# Reshaping a nanobody against a colicin immunity protein

A cysteine on a helix marks this site on a colicin immunity protein from Enterobacterales, with serines, hydrophobic side chains and acidic groups around it. The binder is a nanobody that meets the site mainly through its three loops, CDR1, CDR2 and CDR3.

Target sequence: MSIYLKDYIDSFIEKKITADEFADSYMSKWKCERDGNLLEKDEDHLSELLSSTFCLADMYNPDDDREEYELNEDQLRDGINKLVLDYLTKK

Starting nanobody: QVQLQESGGGLVQAGGSLRLSCAVSGISPDINAFYWYRQAPGKQRELVAIIVSKFIRRYADSAKGRFTISRDNTKNTVYLQMDNLKPEDTAVYYCNAKYDGVDYWGQGTQVTVSS

Every structure and outcome here comes from computer prediction, and none from a laboratory measurement. Residues are numbered sequentially along each chain, without an antibody scheme. All mutations are in the binder, and each variant is built on and compared with the reference, the best design so far.

1. What does S53R do in CDR2, where the binder's Ser53 hydrogen-bonds to target Glu48? The variant is expected to be a weaker binder and is set aside. It cannot be placed reliably on the target, so its contacts are unknown. Arginine might seem a natural partner for glutamate, but it may be too long for this spot.

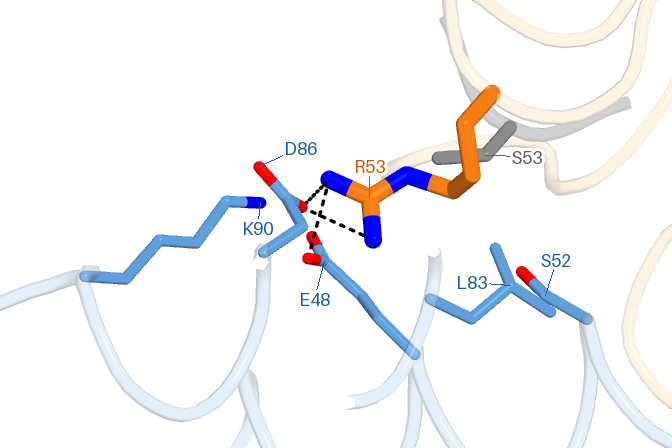
S53R near target Glu48, Ser52 and Asp86, with the old side chain gray, the new one orange and target residues blue. Throughout, dashed lines are the polar contacts of just the one model drawn; the text goes by what most predictions agree on, which may be fewer bonds.

2. How does D100F fare in CDR3, given that the binder's Asp100 forms a salt bridge with target Arg34? A stronger binder is expected, and this becomes the reference. The phenylalanine lies against target Trp30, Arg34 and Leu39. Meanwhile binder Asn32 gains contact with target Ser52, and binder Asp30 leaves target Trp30. Covering this partly hydrophobic patch is probably worth more than the charge pair.

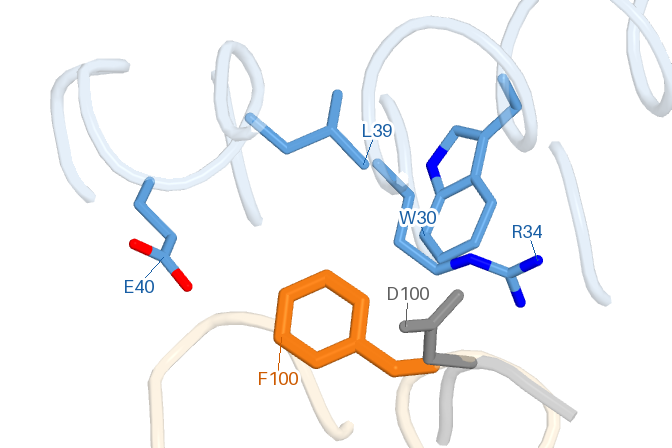
D100F with target Trp30, Arg34 and Leu39, the old binder overlaid on the new pose.

3. What follows from A33F in CDR1, where the binder's Ala33 rests on target Cys55? This variant is expected to be a much weaker binder, and alanine stays. No dependable binding geometry emerges. The likely explanation is that the loop runs close to the target helix here, leaving room for a methyl group but not a ring.

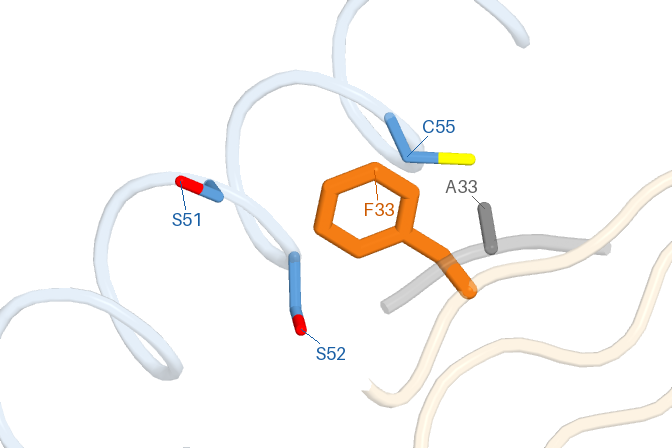
A33F beside target Ser51, Ser52 and Cys55.

4. What is the effect of N32H+S53D+R58L? Binder Asn32 hydrogen-bonds to target Ser51 and touches target Glu48 and Ser52, while binder Ser53 makes only glancing contacts. Binder Arg58 bonds to the backbone of target Glu68, Tyr69 and Glu70 and leans on target Tyr69 and Leu71. The prediction is a far weaker binder, so the reference stands. With no trustworthy complex, the cause is uncertain. Leucine cannot replace the arginine's hydrogen bonds, and aspartate brings negative charge near target Glu48 and Asp86.

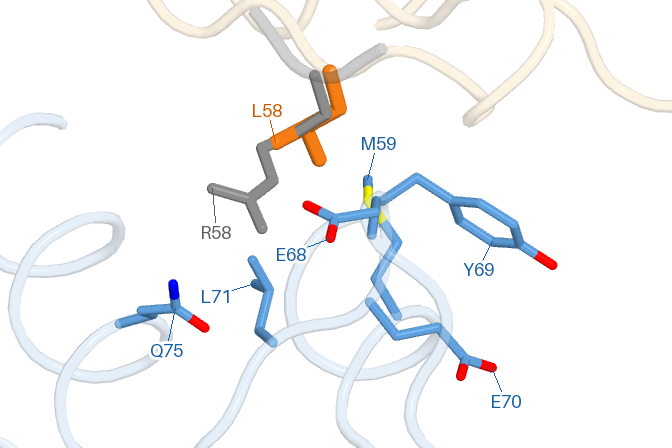
R58L with target Met59, Gln75 and the loop from Glu68 to Leu71.

5. Does V52L matter, when the binder's Val52 nestles against target Ser52, Cys55 and Leu56? The leucine version is expected to be a weaker binder and is dropped. Its position on the target is unresolved. Leucine branches farther from the backbone than valine, and that shape may fit the helix surface poorly.

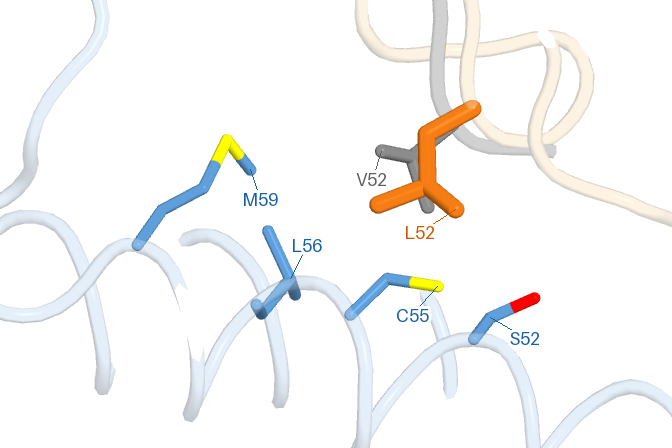
V52L among target Ser52, Cys55, Leu56 and Met59.

6. What comes of P29E+D30W+S53P? Binder Pro29 grazes target Ser47 and Ser51, binder Asp30 hydrogen-bonds to target Ser47, and binder Ser53 skims target Glu48 and nearby residues. A much weaker binder is expected, and none of the three is kept. The model finds no convincing arrangement. Added charge near an acidic helix, a bulky tryptophan or altered loop backbones could each contribute.

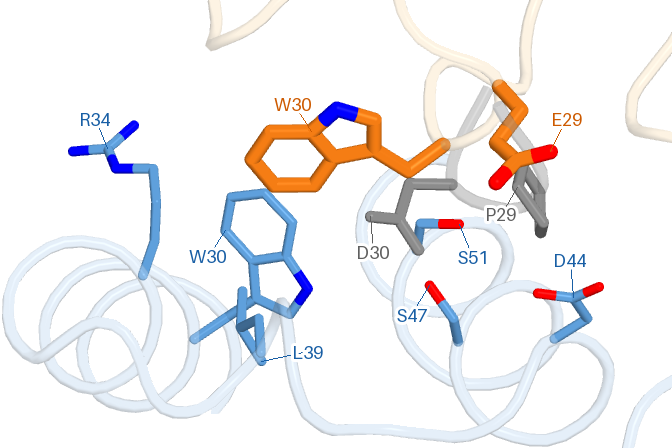
D30W and P29E near target Trp30, Asp44, Ser47 and Ser51.

7. How does N32L+S53G+Y59F compare? Binder Asn32 hydrogen-bonds to target Ser51, whereas binder Ser53 and Tyr59 only brush the target, the latter at its Glu68 and Tyr69. This combination is expected to be a weaker binder and is discarded. The leucine touches target Glu48 and Ser51 without the hydrogen bond, and the other two positions remain marginal. The lost bond or a floppier CDR2 may be responsible.

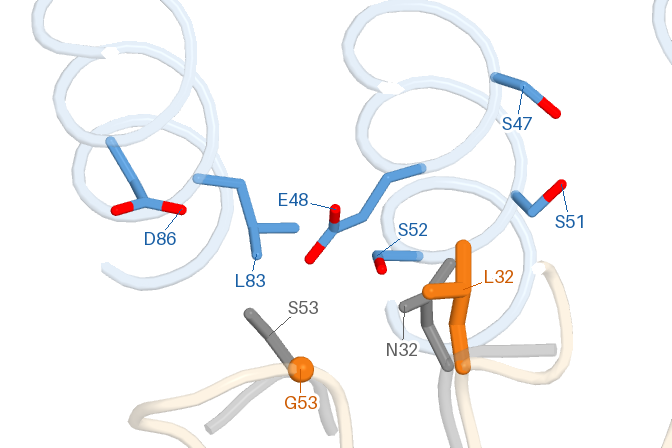
N32L and S53G with target Glu48, Ser51 and Ser52.

8. What happens with I50M in CDR2, where the binder's Ile50 sits against target Met59 and Tyr69? The result is expected to be a stronger binder and takes over as the reference. Methionine retains only the contact with target Met59, and binder Asn32 loses its hydrogen bond to target Ser51. These contacts do not explain the gain, though a flexible, unbranched chain may settle more comfortably here.

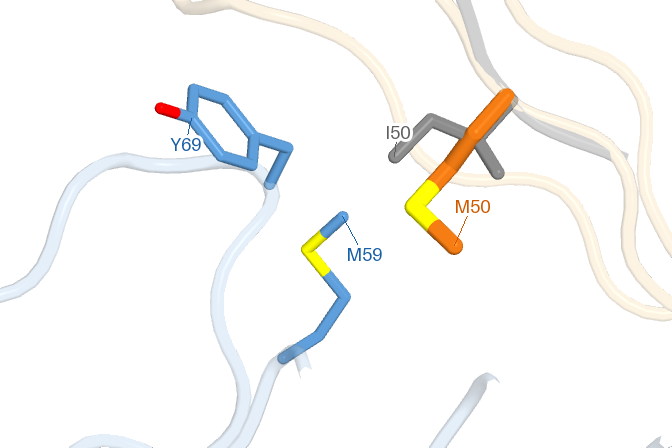
I50M next to target Met59 and Tyr69.

9. What does D30N+K98V+G101A change? Binder Asp30 lies near the like charge of target Glu48. In CDR3, Lys98 grazes target Cys55 and Asp58, and binder Gly101 grazes target Trp30 and Arg34. Predicted binding is about the same, so the reference holds. The valine meets target Cys55 and the alanine target Trp30 and Phe54, while the asparagine has no steady partner. Binder Arg58 gains a hydrogen bond to target Gln75 as binder Ser53 loses one to target Glu48, so gains and losses may cancel.

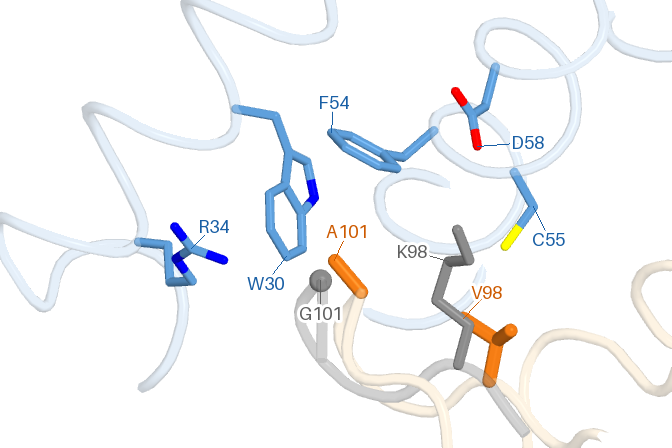
G101A and K98V with target Trp30, Phe54, Cys55 and Asp58.

10. Where does I56V+F100L+G101A lead? Binder Ile56 contacts target Leu56, Gly79 and Leu83. Binder Phe100 now has a backbone hydrogen bond to target Arg34, which binder Gly101 just reaches. The variant is expected to be a comparable binder and is not adopted. Leucine keeps the backbone bond and touches target Trp30, and alanine meets target Trp30 and Phe54. However, both the valine and binder Phe55 lose target Leu83, which may offset the added CDR3 packing.

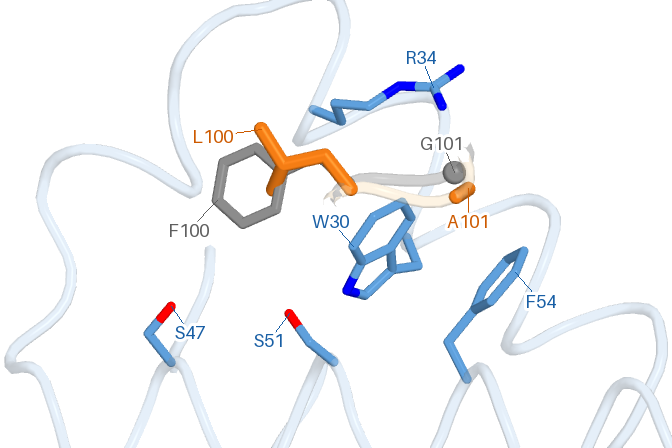
F100L and G101A near target Trp30, Arg34 and Phe54.

11. What about K54R, at a CDR2 lysine with no lasting target contact? Here a weaker binder is expected, and lysine stays. The arginine forms a salt bridge with target Asp86 but also approaches the positive target Lys90. The nanobody shifts, gaining some contacts while pulling its Val52 off target Cys55 and its Ile56 off target Leu56. The new charge pair apparently does not repay the loss of central packing.

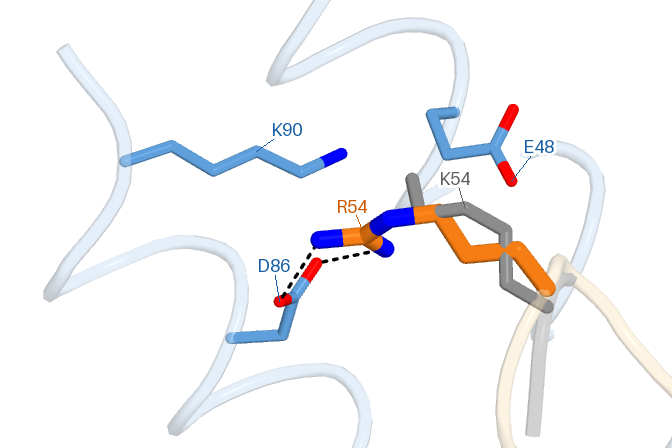
K54R with target Glu48, Asp86 and Lys90.

12. How does the design respond to M50V+I56Y+Y59T? Binder Met50 rests on target Met59, binder Ile56 on target Leu56, Gly79 and Leu83, and binder Tyr59 lightly on target Glu68 and Tyr69. It is expected to become a far weaker binder, so the reference is unchanged. No credible placement is found. Tyrosine may crowd the space between the target helices, and valine may fall short of the target methionine, but neither is tested alone.

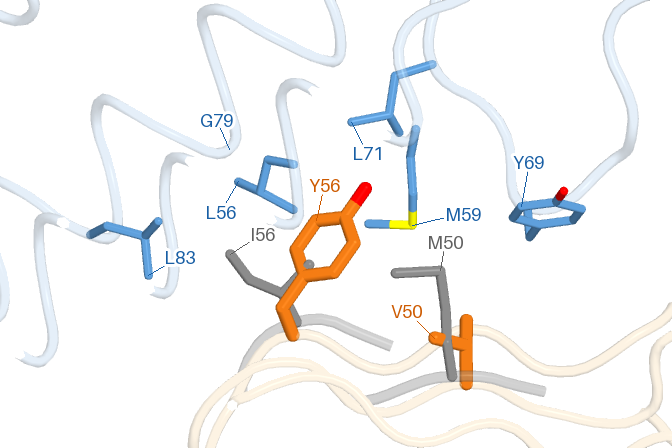
I56Y and M50V among target Leu56, Met59, Gly79 and Leu83.

13. What does V52H bring to the spot where the binder's Val52 meets target Ser52, Cys55 and Leu56? The expectation is a much weaker binder, and the mutation is dropped. The modelled complex is too uncertain to show contacts. A polar ring is plausibly both too wide and too costly to bury on this snug, largely nonpolar surface.

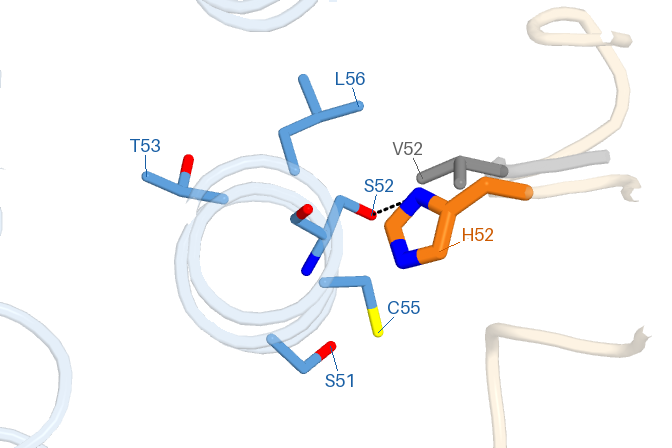
V52H beside target Ser52, Cys55 and Leu56.

14. What results from N32Y+V52I+F100D? Binder Asn32 touches target Ser51, binder Val52 covers target Cys55 and its neighbours, and binder Phe100 has its backbone bond to target Arg34. Together the mutations are expected to give a weaker binder, and the set is rejected. In a shifted complex, the tyrosine contacts target Glu48 and Ser51, and the isoleucine only target Leu56. The aspartate pairs with target Lys31 but lies near the negative target Asp58, and binder Met50 loses target Met59. Undoing the favorable D100F is a plausible cause, though not isolated here.

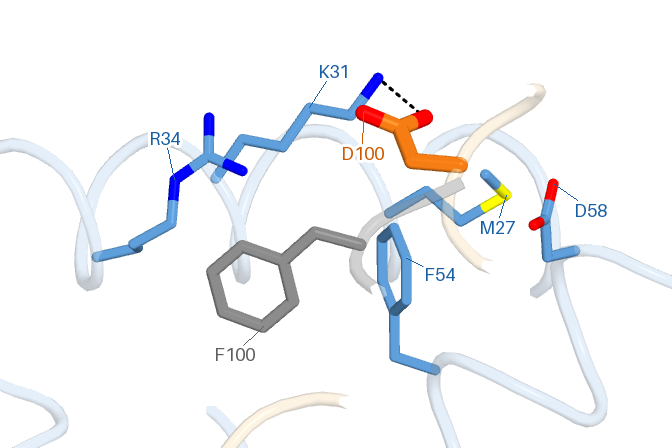
F100D with target Lys31, Arg34, Phe54 and Asp58, the old binder overlaid on the new pose.

15. How does F55Q play out in CDR2, where the binder's Phe55 lies across target Lys82, Leu83 and Asp86? Glutamine is expected to make a weaker binder, so the reference remains. The new side chain hardly reaches those three residues. A flat ring probably covers this stretch of helix better than a flexible amide can.

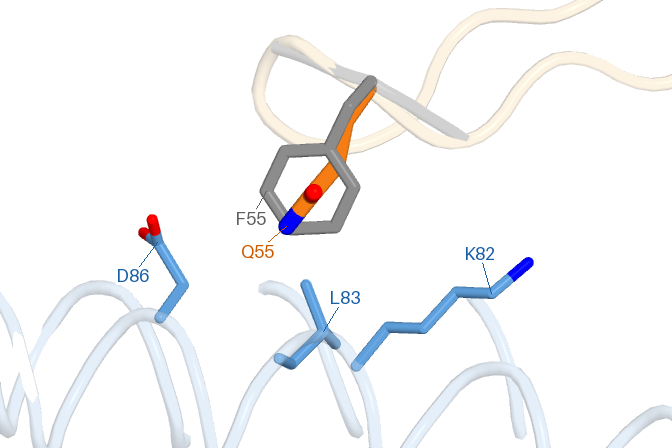
F55Q facing target Lys82, Leu83 and Asp86.

16. What is the outcome of D30N+V52I? Binder Asp30 sits near the similarly charged target Glu48, and binder Val52 against target Ser52, Cys55 and Leu56. This variant is expected to be a stronger binder and becomes the reference. Isoleucine keeps all of valine's partners, the asparagine brushes target Asp44 and Glu48, and binder Met50 gains target Tyr69. Less repulsion and a fuller fit with valine-like branching may both help. Each mutation has appeared in another combination without a gain, so neither earns sole credit.

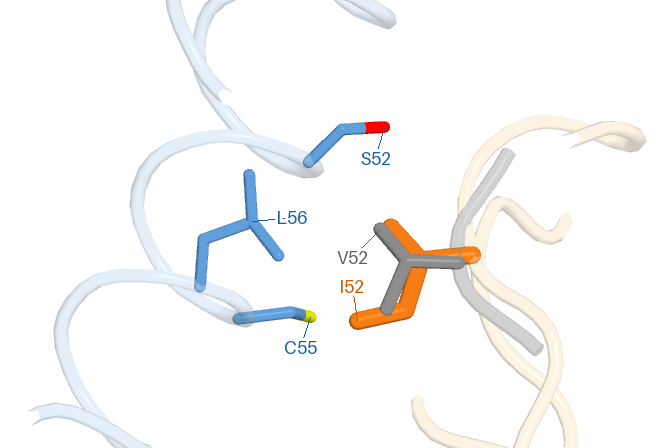
V52I against target Ser52, Cys55 and Leu56.

17. What does S28T+F55H+G101A do? Binder Ser28 in CDR1 has no steady partner, binder Phe55 covers target Lys82, Leu83 and Asp86, and binder Gly101 skims target Trp30 and Arg34. A stronger binder is expected, and all three mutations enter the reference. The histidine lies on target Lys82 and hydrogen-bonds to target Asp86, the alanine meets target Trp30 and Phe54, and the threonine stays unengaged. Binder Asn32 switches its hydrogen bonding to target Glu48. A ring that also bonds may be the advantage, since earlier variants containing G101A come out level, but the effects are not separated.

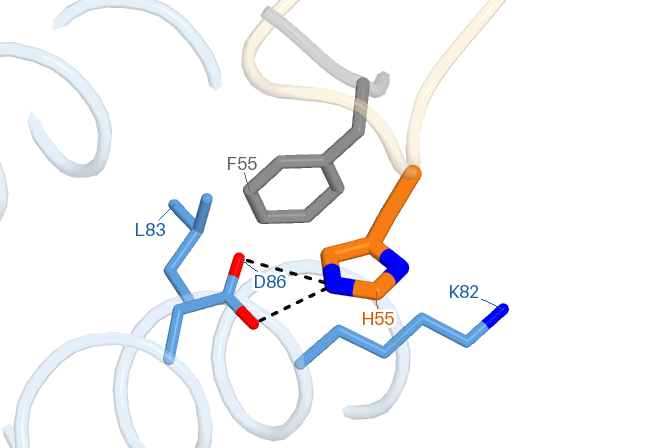
F55H alongside target Lys82, Leu83 and Asp86.

18. Does K54N make a difference, when the binder's Lys54 only grazes target Asp86? The variant is expected to be a weaker binder, and lysine is retained. The asparagine finds no stable contact, binder His55 loses target Lys82, and hydrogen bonds rearrange around target Glu48 and Ser52. The effect seems indirect, perhaps through the way CDR2 is seated.

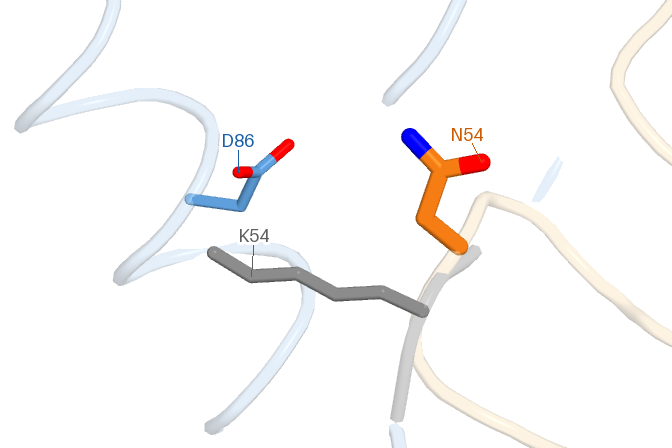
K54N with target Asp86.

19. What follows D103N, at a CDR3 aspartate with no persistent target contact? The variant is expected to bind about as well as the reference, which stays in place. The asparagine does not engage the target either, suggesting that this charge matters little to the interface.

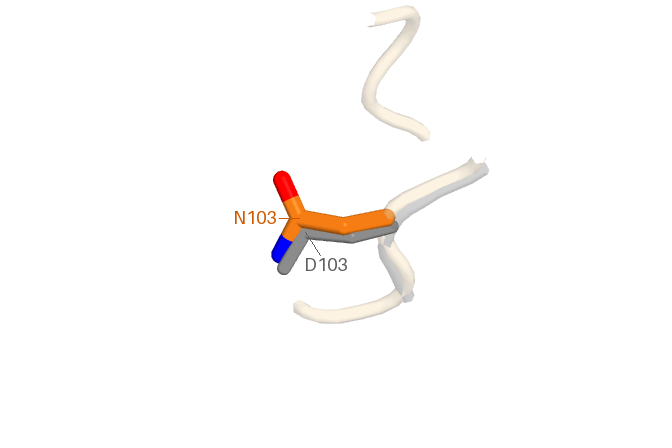
D103N, with no target residue near enough to draw.

The best design is variant 17, which carries S28T+D30N+I50M+V52I+F55H+D100F+G101A relative to the start. It is expected to be a much stronger binder than the starting nanobody, and its interface is predicted with confidence.

Final nanobody: QVQLQESGGGLVQAGGSLRLSCAVSGITPNINAFYWYRQAPGKQRELVAMIISKHIRRYADSAKGRFTISRDNTKNTVYLQMDNLKPEDTAVYYCNAKYFAVDYWGQGTQVTVSS

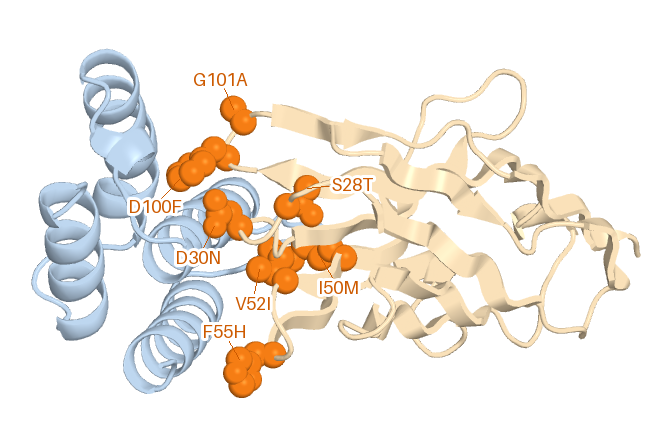
The whole final complex, with the target pale blue, the binder pale orange and side chains that differ from the start as orange spheres.

The predictions favor a closely fitted hydrophobic centre over target Cys55, Leu56 and Met59. The binder supplies a small Ala33, a flexible Met50 and, at position 52, a side chain branched next to the backbone, as in isoleucine or valine. Its Ile56 extends this patch to target Gly79 and Leu83. Binder position 55 does best with a ring, and histidine there can also bond to target Asp86. In CDR3, a hydrophobic residue at position 100 is preferred to aspartate, and Phe100 and Ala101 together cover target Trp30 and Phe54.

Around this centre, the favored design is polar. Binder Asn30 and Asn32 offer neutral side chains to the acidic helix bearing target Asp44 and Glu48, and binder Arg58 holds the target backbone from Glu68 to Glu70. The final model also pairs binder Lys64 with target Glu68 and binder Lys98 with target Asp58.

The predictions argue against a bulky ring at binder position 33, leucine or histidine at 52, and glutamine at 55. They also favor leaving the binder's Ser53 and Lys54 alone: despite their sparse contacts, every variant that replaces either is expected to be a weaker binder.